# Nanobody side chains at the surface of a bacterial methyltransferase

The target was a bacterial methyltransferase family protein.

Target sequence: MAAENPGTVIEIGLAYGSSALAIGEALISVGGKRHLILDPFQESEFRDAGWKAIRAAQLDGIATLLRERSQIALPRFATEGLSADAAFVDGSHVFHNVFIDLYYLQMVIRPGGLVVLDDYWWPGVATAAHYFETNLGWQSQEVANGTPGRLRALRLPESPVKSDFRRLTPFWL

Starting nanobody, numbered sequentially along the chain: QVQLVESGGGLVQAEGSLRLSCLVSGDASNMLAIGWYRQAPGKQREFVARINSDDGTDYADSVRGRFTISKDNSKKTLYLQMGSLQPEDTAVYYCRLDLASIYWGQGTQVTVSS

All structures and outcomes here were computed, and none was confirmed by experiment.

## Contacts across the three binding loops

The first variant combined Y59R in CDR2 with D98Y in CDR3, and the predicted verdict on binding was much worse. The binder's Tyr59 had only grazed the target's Asp60, but Asp98 had formed a salt bridge with Arg34 on a target strand. Tyrosine cannot supply that negative charge, which made D98Y the likelier cause, although the changes were not separated. The variant had no reliable placement on the target, and the starting design remained the template.

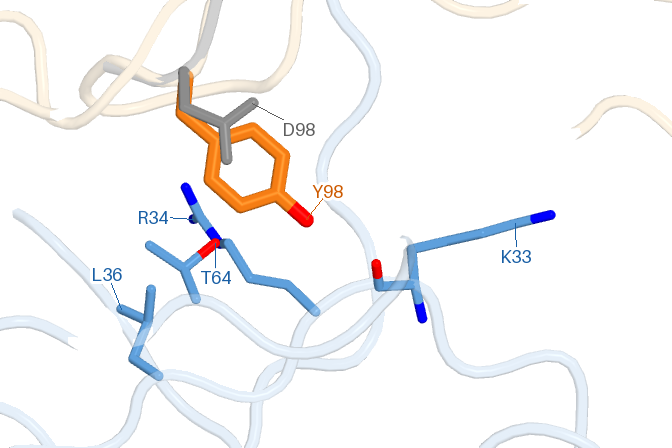
D98Y is overlaid on the template's pose near the target's Lys33, Arg34, Leu36 and Thr64, with the old side chain gray, the new one orange and target residues blue. These views use one predicted model apiece and draw its polar contacts as dashes; the text goes by what most predictions agree on, which may be fewer bonds.

D54H with Y103N was predicted to weaken binding greatly. The binder's Asp54, in CDR2, had made only marginal contact with the target's Arg67, while Tyr103 in CDR3 had rested against Met1 and Ala3 at the target's N terminus. Asparagine offers much less nonpolar surface than an aromatic ring, and histidine removed a negative charge near an arginine. Either could have contributed, and no dependable complex emerged.

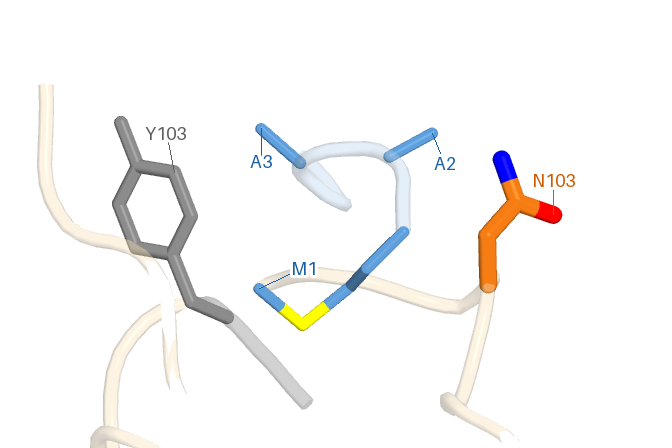
Y103N is overlaid on the template's pose beside the target's Met1, Ala2 and Ala3.

The single change L32D, in CDR1, made the nanobody bind far worse in the prediction. Leu32 had lain against the target's Leu36 and Phe77, a hydrophobic patch spanning a strand and a helix. The aspartate variant found no convincing position, probably because a carboxylate in this patch would have to shed water without gaining a polar partner.

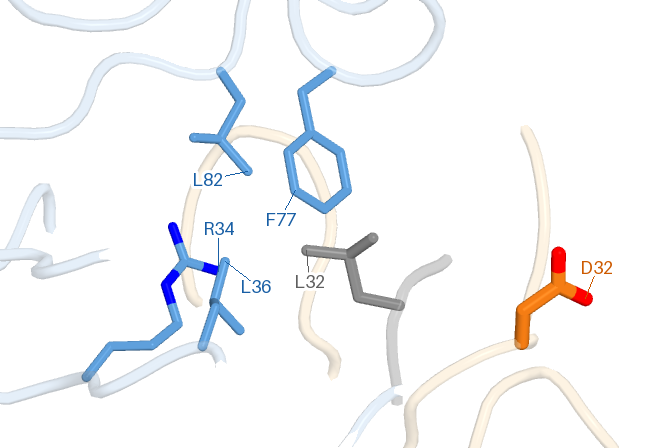
L32D is overlaid on the template's pose among the target's Arg34, Leu36, Phe77 and Leu82.

Relative to the template, D58V in CDR2 with S101H in CDR3 made the modelled interaction weaker. The binder's Asp58 had leaned on the target's helical Trp51, whereas valine met Asp60 instead. Ser101 had brushed the target's Glu4 and Asn5, and histidine just reached Glu80 and Gly81. New contacts appeared, including a hydrogen bond from the binder's Asn30 to Glu80, but framework Tyr37 lost its hold on the target's Gly61 and Phe47 left Asp60. The interface seemed to have shifted unfavorably, and neither change was kept.

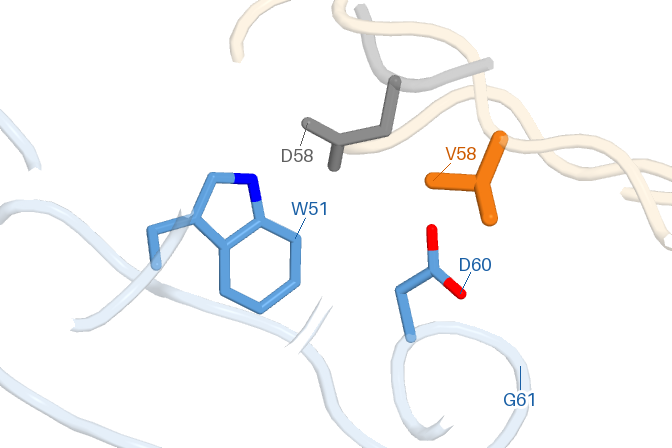
D58V is shown with the target's Trp51, Asp60 and Gly61.

With the template as the baseline, R96W and I102K, both in CDR3, sharply lowered predicted affinity. Arg96 had sat at the fringe of the target's Lys33, Arg34 and Gly61. Ile102 had paired its backbone with the target's Glu4 and fitted against Pro6 and Arg34. Lysine would bring a positive charge near that arginine, and tryptophan would add considerable bulk, but without a credible bound structure the cause stayed uncertain.

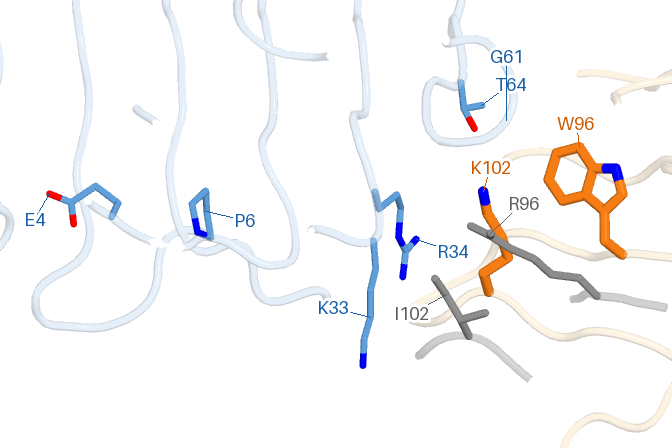
I102K and R96W are shown with the target's Glu4, Pro6, Lys33, Arg34, Gly61 and Thr64.

## The hydrophobic patch and its polar neighbors

For L32I, the computed verdict was improved binding. Isoleucine kept the contacts with the target's Leu36 and Phe77 and also reached Leu66. In CDR2, the binder's Arg50 settled against Thr64, Asn52 met Leu66, and Ser53 formed a hydrogen bond with Glu68. Leucine and isoleucine are isomers, so the gain presumably came from shape, with branching at the beta carbon suiting the patch better. This variant became the template.

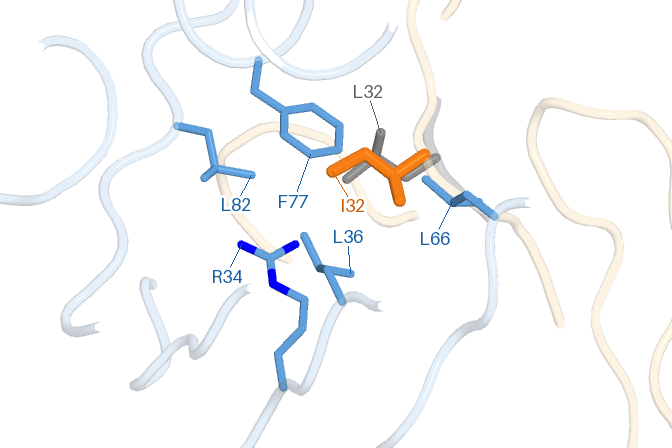
L32I is shown among the target's Arg34, Leu36, Leu66, Phe77 and Leu82.

R50H with S101G was expected to weaken binding severely. The binder's Arg50 had made hydrogen bonds to the backbone of the target's Asp60 and Ala63, an arrangement suited to its long reach and guanidinium group. The shorter histidine was unlikely to reproduce it. Ser101 had made only glancing contacts, though glycine could have loosened CDR3. The pair gave no trustworthy complex and was dropped.

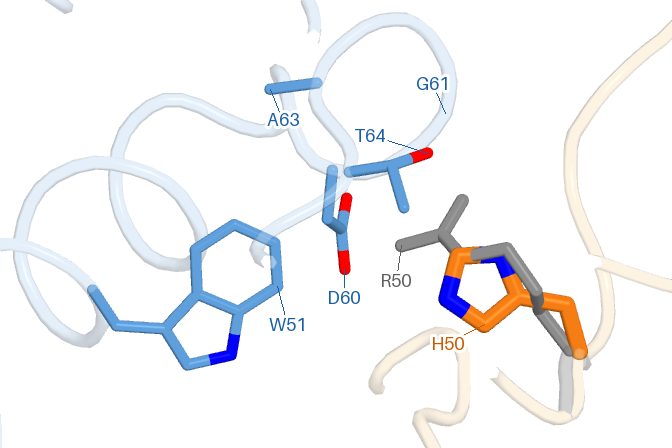
R50H is overlaid on the template's pose near the target's Trp51, Asp60, Gly61, Ala63 and Thr64.

D58V, now alone, made the modelled nanobody bind much worse. Aspartate had sat firmly against the target's Trp51, and valine scarcely reached it. The binder also lost the hydrogen bonds from Ser53 to Glu68 and from Asp54 to the Arg67 backbone, along with the contact between Ile102 and Pro6. A hydrophobic side chain was thus no automatic match for a tryptophan, and Asp58 may have helped seat the whole of CDR2.

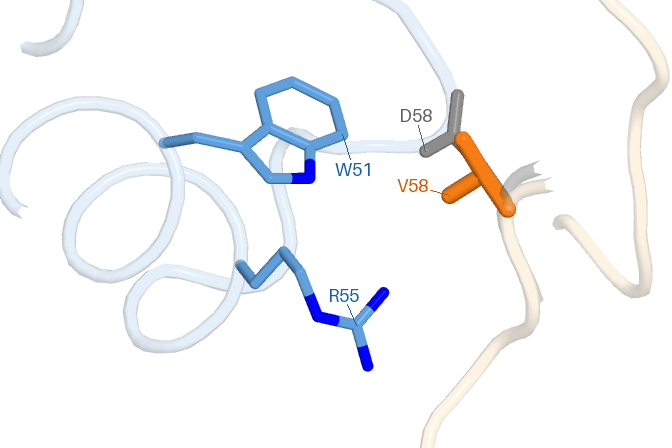
D58V is shown beside the target's Trp51 and Arg55.

Compared with the template, D54T plus L99W made the predicted interaction far weaker. The binder's Asp54 had hydrogen bonded to the backbone of the target's Arg67, and the backbone of Leu99, in CDR3, to Arg34. Threonine might have fallen short of the first partner, or tryptophan might have crowded CDR3 away from the second. The variant could not be placed with confidence, leaving both explanations open.

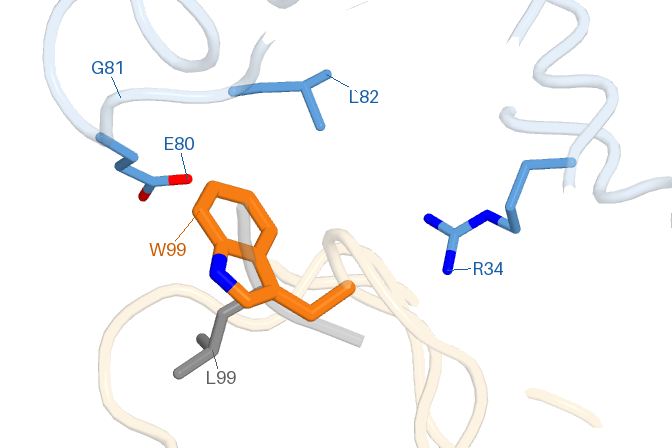
L99W is shown with the target's Arg34, Glu80, Gly81 and Leu82.

## The N-terminal strand and the wider interface

Against the same baseline, I102V raised predicted affinity. Valine preserved the backbone pairing with the target's Glu4 and the contacts with Pro6 and Arg34. It also packed against Glu4, as did the binder's framework Trp104. Both valine and isoleucine favor an extended backbone, and removing a methyl group may have let this segment lie closer to the target strand. The template now carried L32I and I102V.

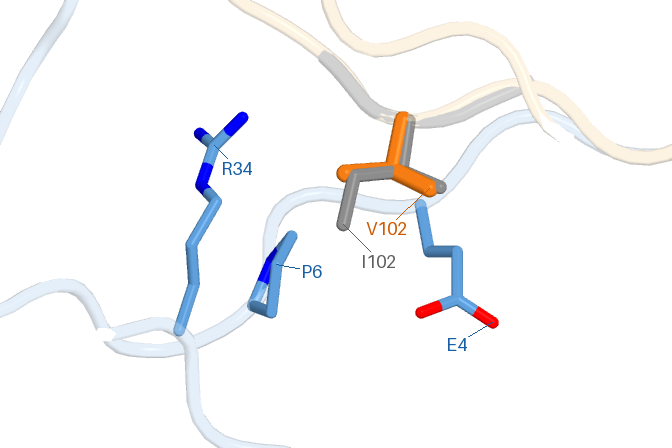
I102V is shown with the target's Glu4, Pro6 and Arg34.

For D98G with Y103H, the verdict was a large predicted loss of binding. Glycine removed the carboxylate that had paired with the target's Arg34, and histidine put a smaller, more polar ring where tyrosine had covered Ala3. No reliable complex resulted. This agreed with the earlier variants at both positions, although neither position was ever changed alone.

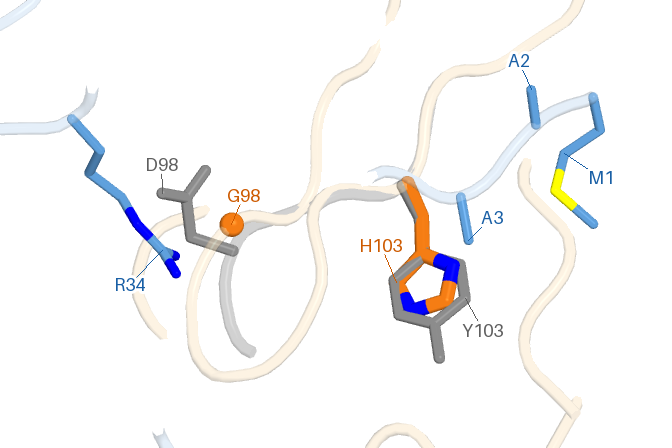
D98G and Y103H are overlaid on the template's pose near the target's Met1, Ala2, Ala3 and Arg34.

The reversion I32L weakened predicted binding. Leucine still touched the target's Leu36 and Phe77 but no longer reached Leu66. The binder's Arg50 left Thr64, and Ser53 and Asp54 lost their hydrogen bonds to Glu68 and Arg67. This largely mirrored the forward change, supporting the inference that the shape of residue 32 influenced how CDR2 met the target. Isoleucine was retained.

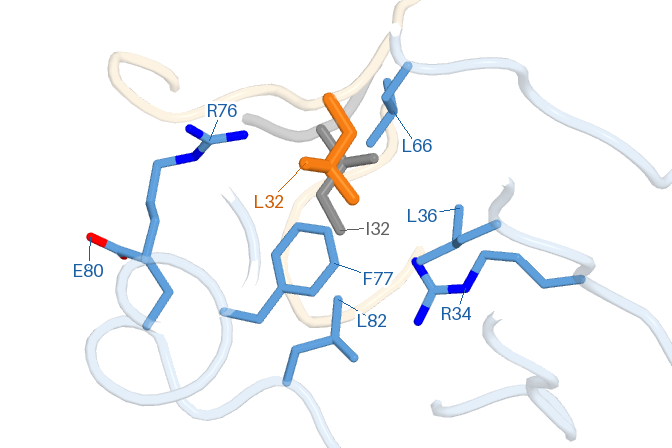
I32L is shown among the target's Arg34, Leu36, Leu66, Arg76, Phe77, Glu80 and Leu82.

D58T with L99I left the nanobody binding far worse in the model. In this template Asp58 had formed a hydrogen bond with the target's Trp51. Threonine touched Trp51 and Asp60 but lacked that bond, while Ile99 kept the backbone bond to Arg34. The binder's Ser53 and Asp54 again lost their hydrogen bonds, and Tyr37 its packing on Gly61. The resemblance to D58V pointed toward position 58, without clearing L99I.

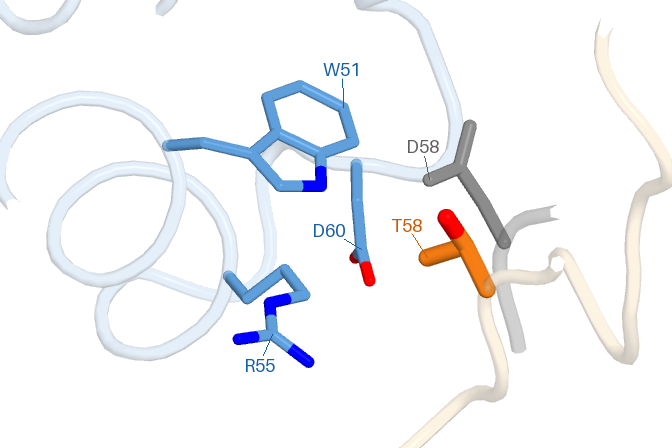
D58T is shown with the target's Trp51, Arg55 and Asp60.

## The edges of the binding site

Relative to the template, N52T in CDR2 with S101L in CDR3 made the computed interaction stronger. Threonine maintained asparagine's contact with the target's Leu66. Leucine gave up serine's hydrogen bond to Asn5 and packed against Glu4 and Asn5 instead. Elsewhere, the binder's Ile32 reached Leu82, and Asp54 pressed against Arg67, though it also came near the negative charge of Glu68. Added packing plausibly outweighed these costs, but neither change could be credited separately. Both entered the template.

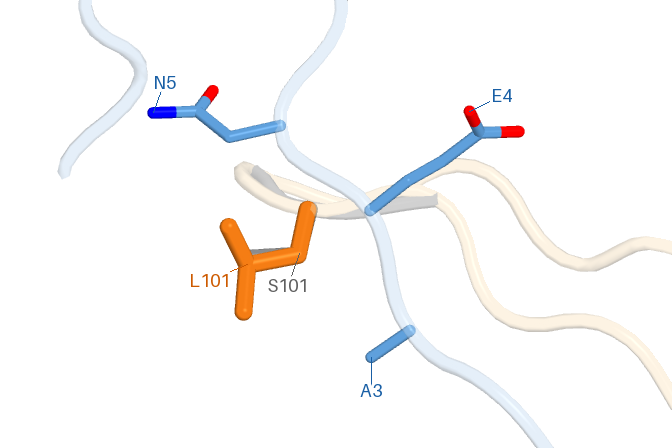
S101L is shown beside the target's Ala3, Glu4 and Asn5.

Taking that template as the baseline, M31E in CDR1 with D54I lowered predicted affinity. The binder's Met31 had only skimmed the target's Arg76, and glutamate found no lasting partner. Ile54 still lay against Arg67 and Glu68 and removed the charge repulsion, but it lost the hydrogen bond to the Arg67 backbone. The binder's Ser53 also lost its bond to Glu68, and Ile32 left Leu82. These losses apparently exceeded the benefit of relieving the repulsion and of a new bond from Asn30 to Glu80, so the template stood.

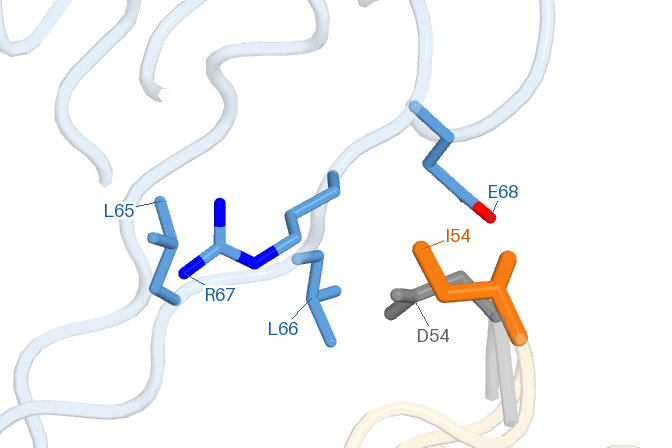
D54I is shown with the target's Leu65, Leu66, Arg67 and Glu68.

For M31I with I32L, the predicted verdict was worse binding. Ile31 made no persistent contact with the target. Leu32 kept only Phe77 from the patch of Leu36, Leu66, Phe77 and Leu82 that isoleucine had covered. The binder's Arg50 and Asn30 gained hydrogen bonds, but Ser53 lost its bond to the target's Arg76 and Asp54 its bond to Arg67. The result was consistent with the earlier reversion, though M31I may have contributed, and neither change was kept.

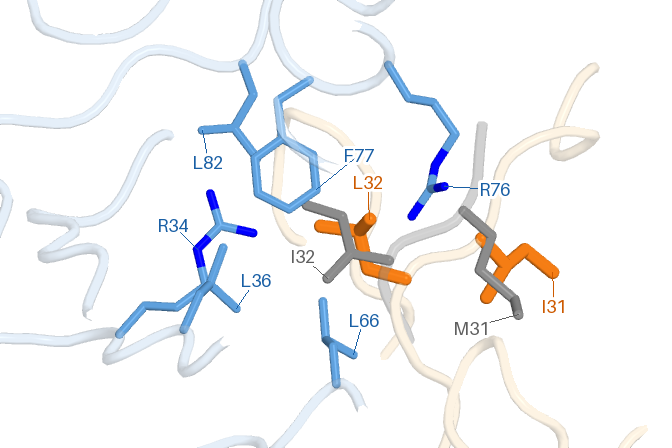
I32L and M31I are shown with the target's Arg34, Leu36, Leu66, Arg76, Phe77 and Leu82.

## The assembled interface

The best design carried L32I, N52T, S101L and I102V. It was predicted to bind far better than the starting nanobody, and its interface was modelled with confidence.

Final sequence: QVQLVESGGGLVQAEGSLRLSCLVSGDASNMIAIGWYRQAPGKQREFVARITSDDGTDYADSVRGRFTISKDNSKKTLYLQMGSLQPEDTAVYYCRLDLALVYWGQGTQVTVSS

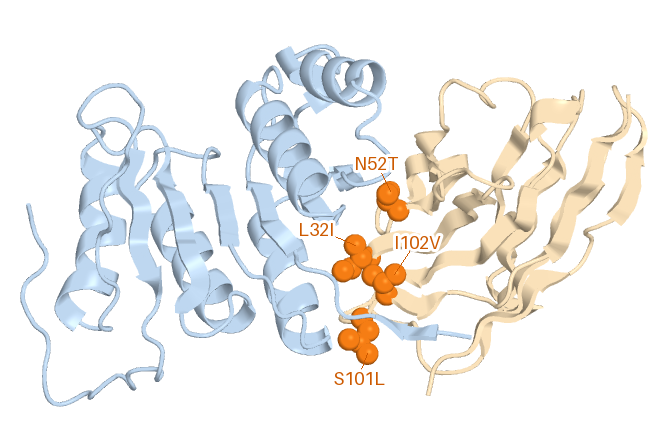
The final complex is shown with the target pale blue, the binder pale orange and the side chains that differ from the start as orange spheres.

The predictions favored a hydrophobic, beta-branched side chain at binder position 32, facing the target's Leu36, Leu66, Phe77 and Leu82. Isoleucine did better than leucine, and aspartate did very poorly. Along the target's N-terminal strand, they favored compact Val102, with its backbone paired to Glu4. Leu101 beside Glu4 and Asn5, and Thr52 against Leu66, were favored as a pair.

Around this packing, the predictions favored keeping the binder's existing polar contacts: Asp58 with Trp51, Asp98 with Arg34, Arg50 with the Asp60 and Ala63 backbone, and Asp54 with the Arg67 backbone. Tyr103 against Ala3 also appeared worth retaining. Of these, only Asp58 was changed in isolation, so the others rested on weaker evidence. The clearest things to avoid were a negative charge in the hydrophobic patch and valine at position 58, while tryptophan at 96 or 99 and lysine at 102 were suspect from paired changes.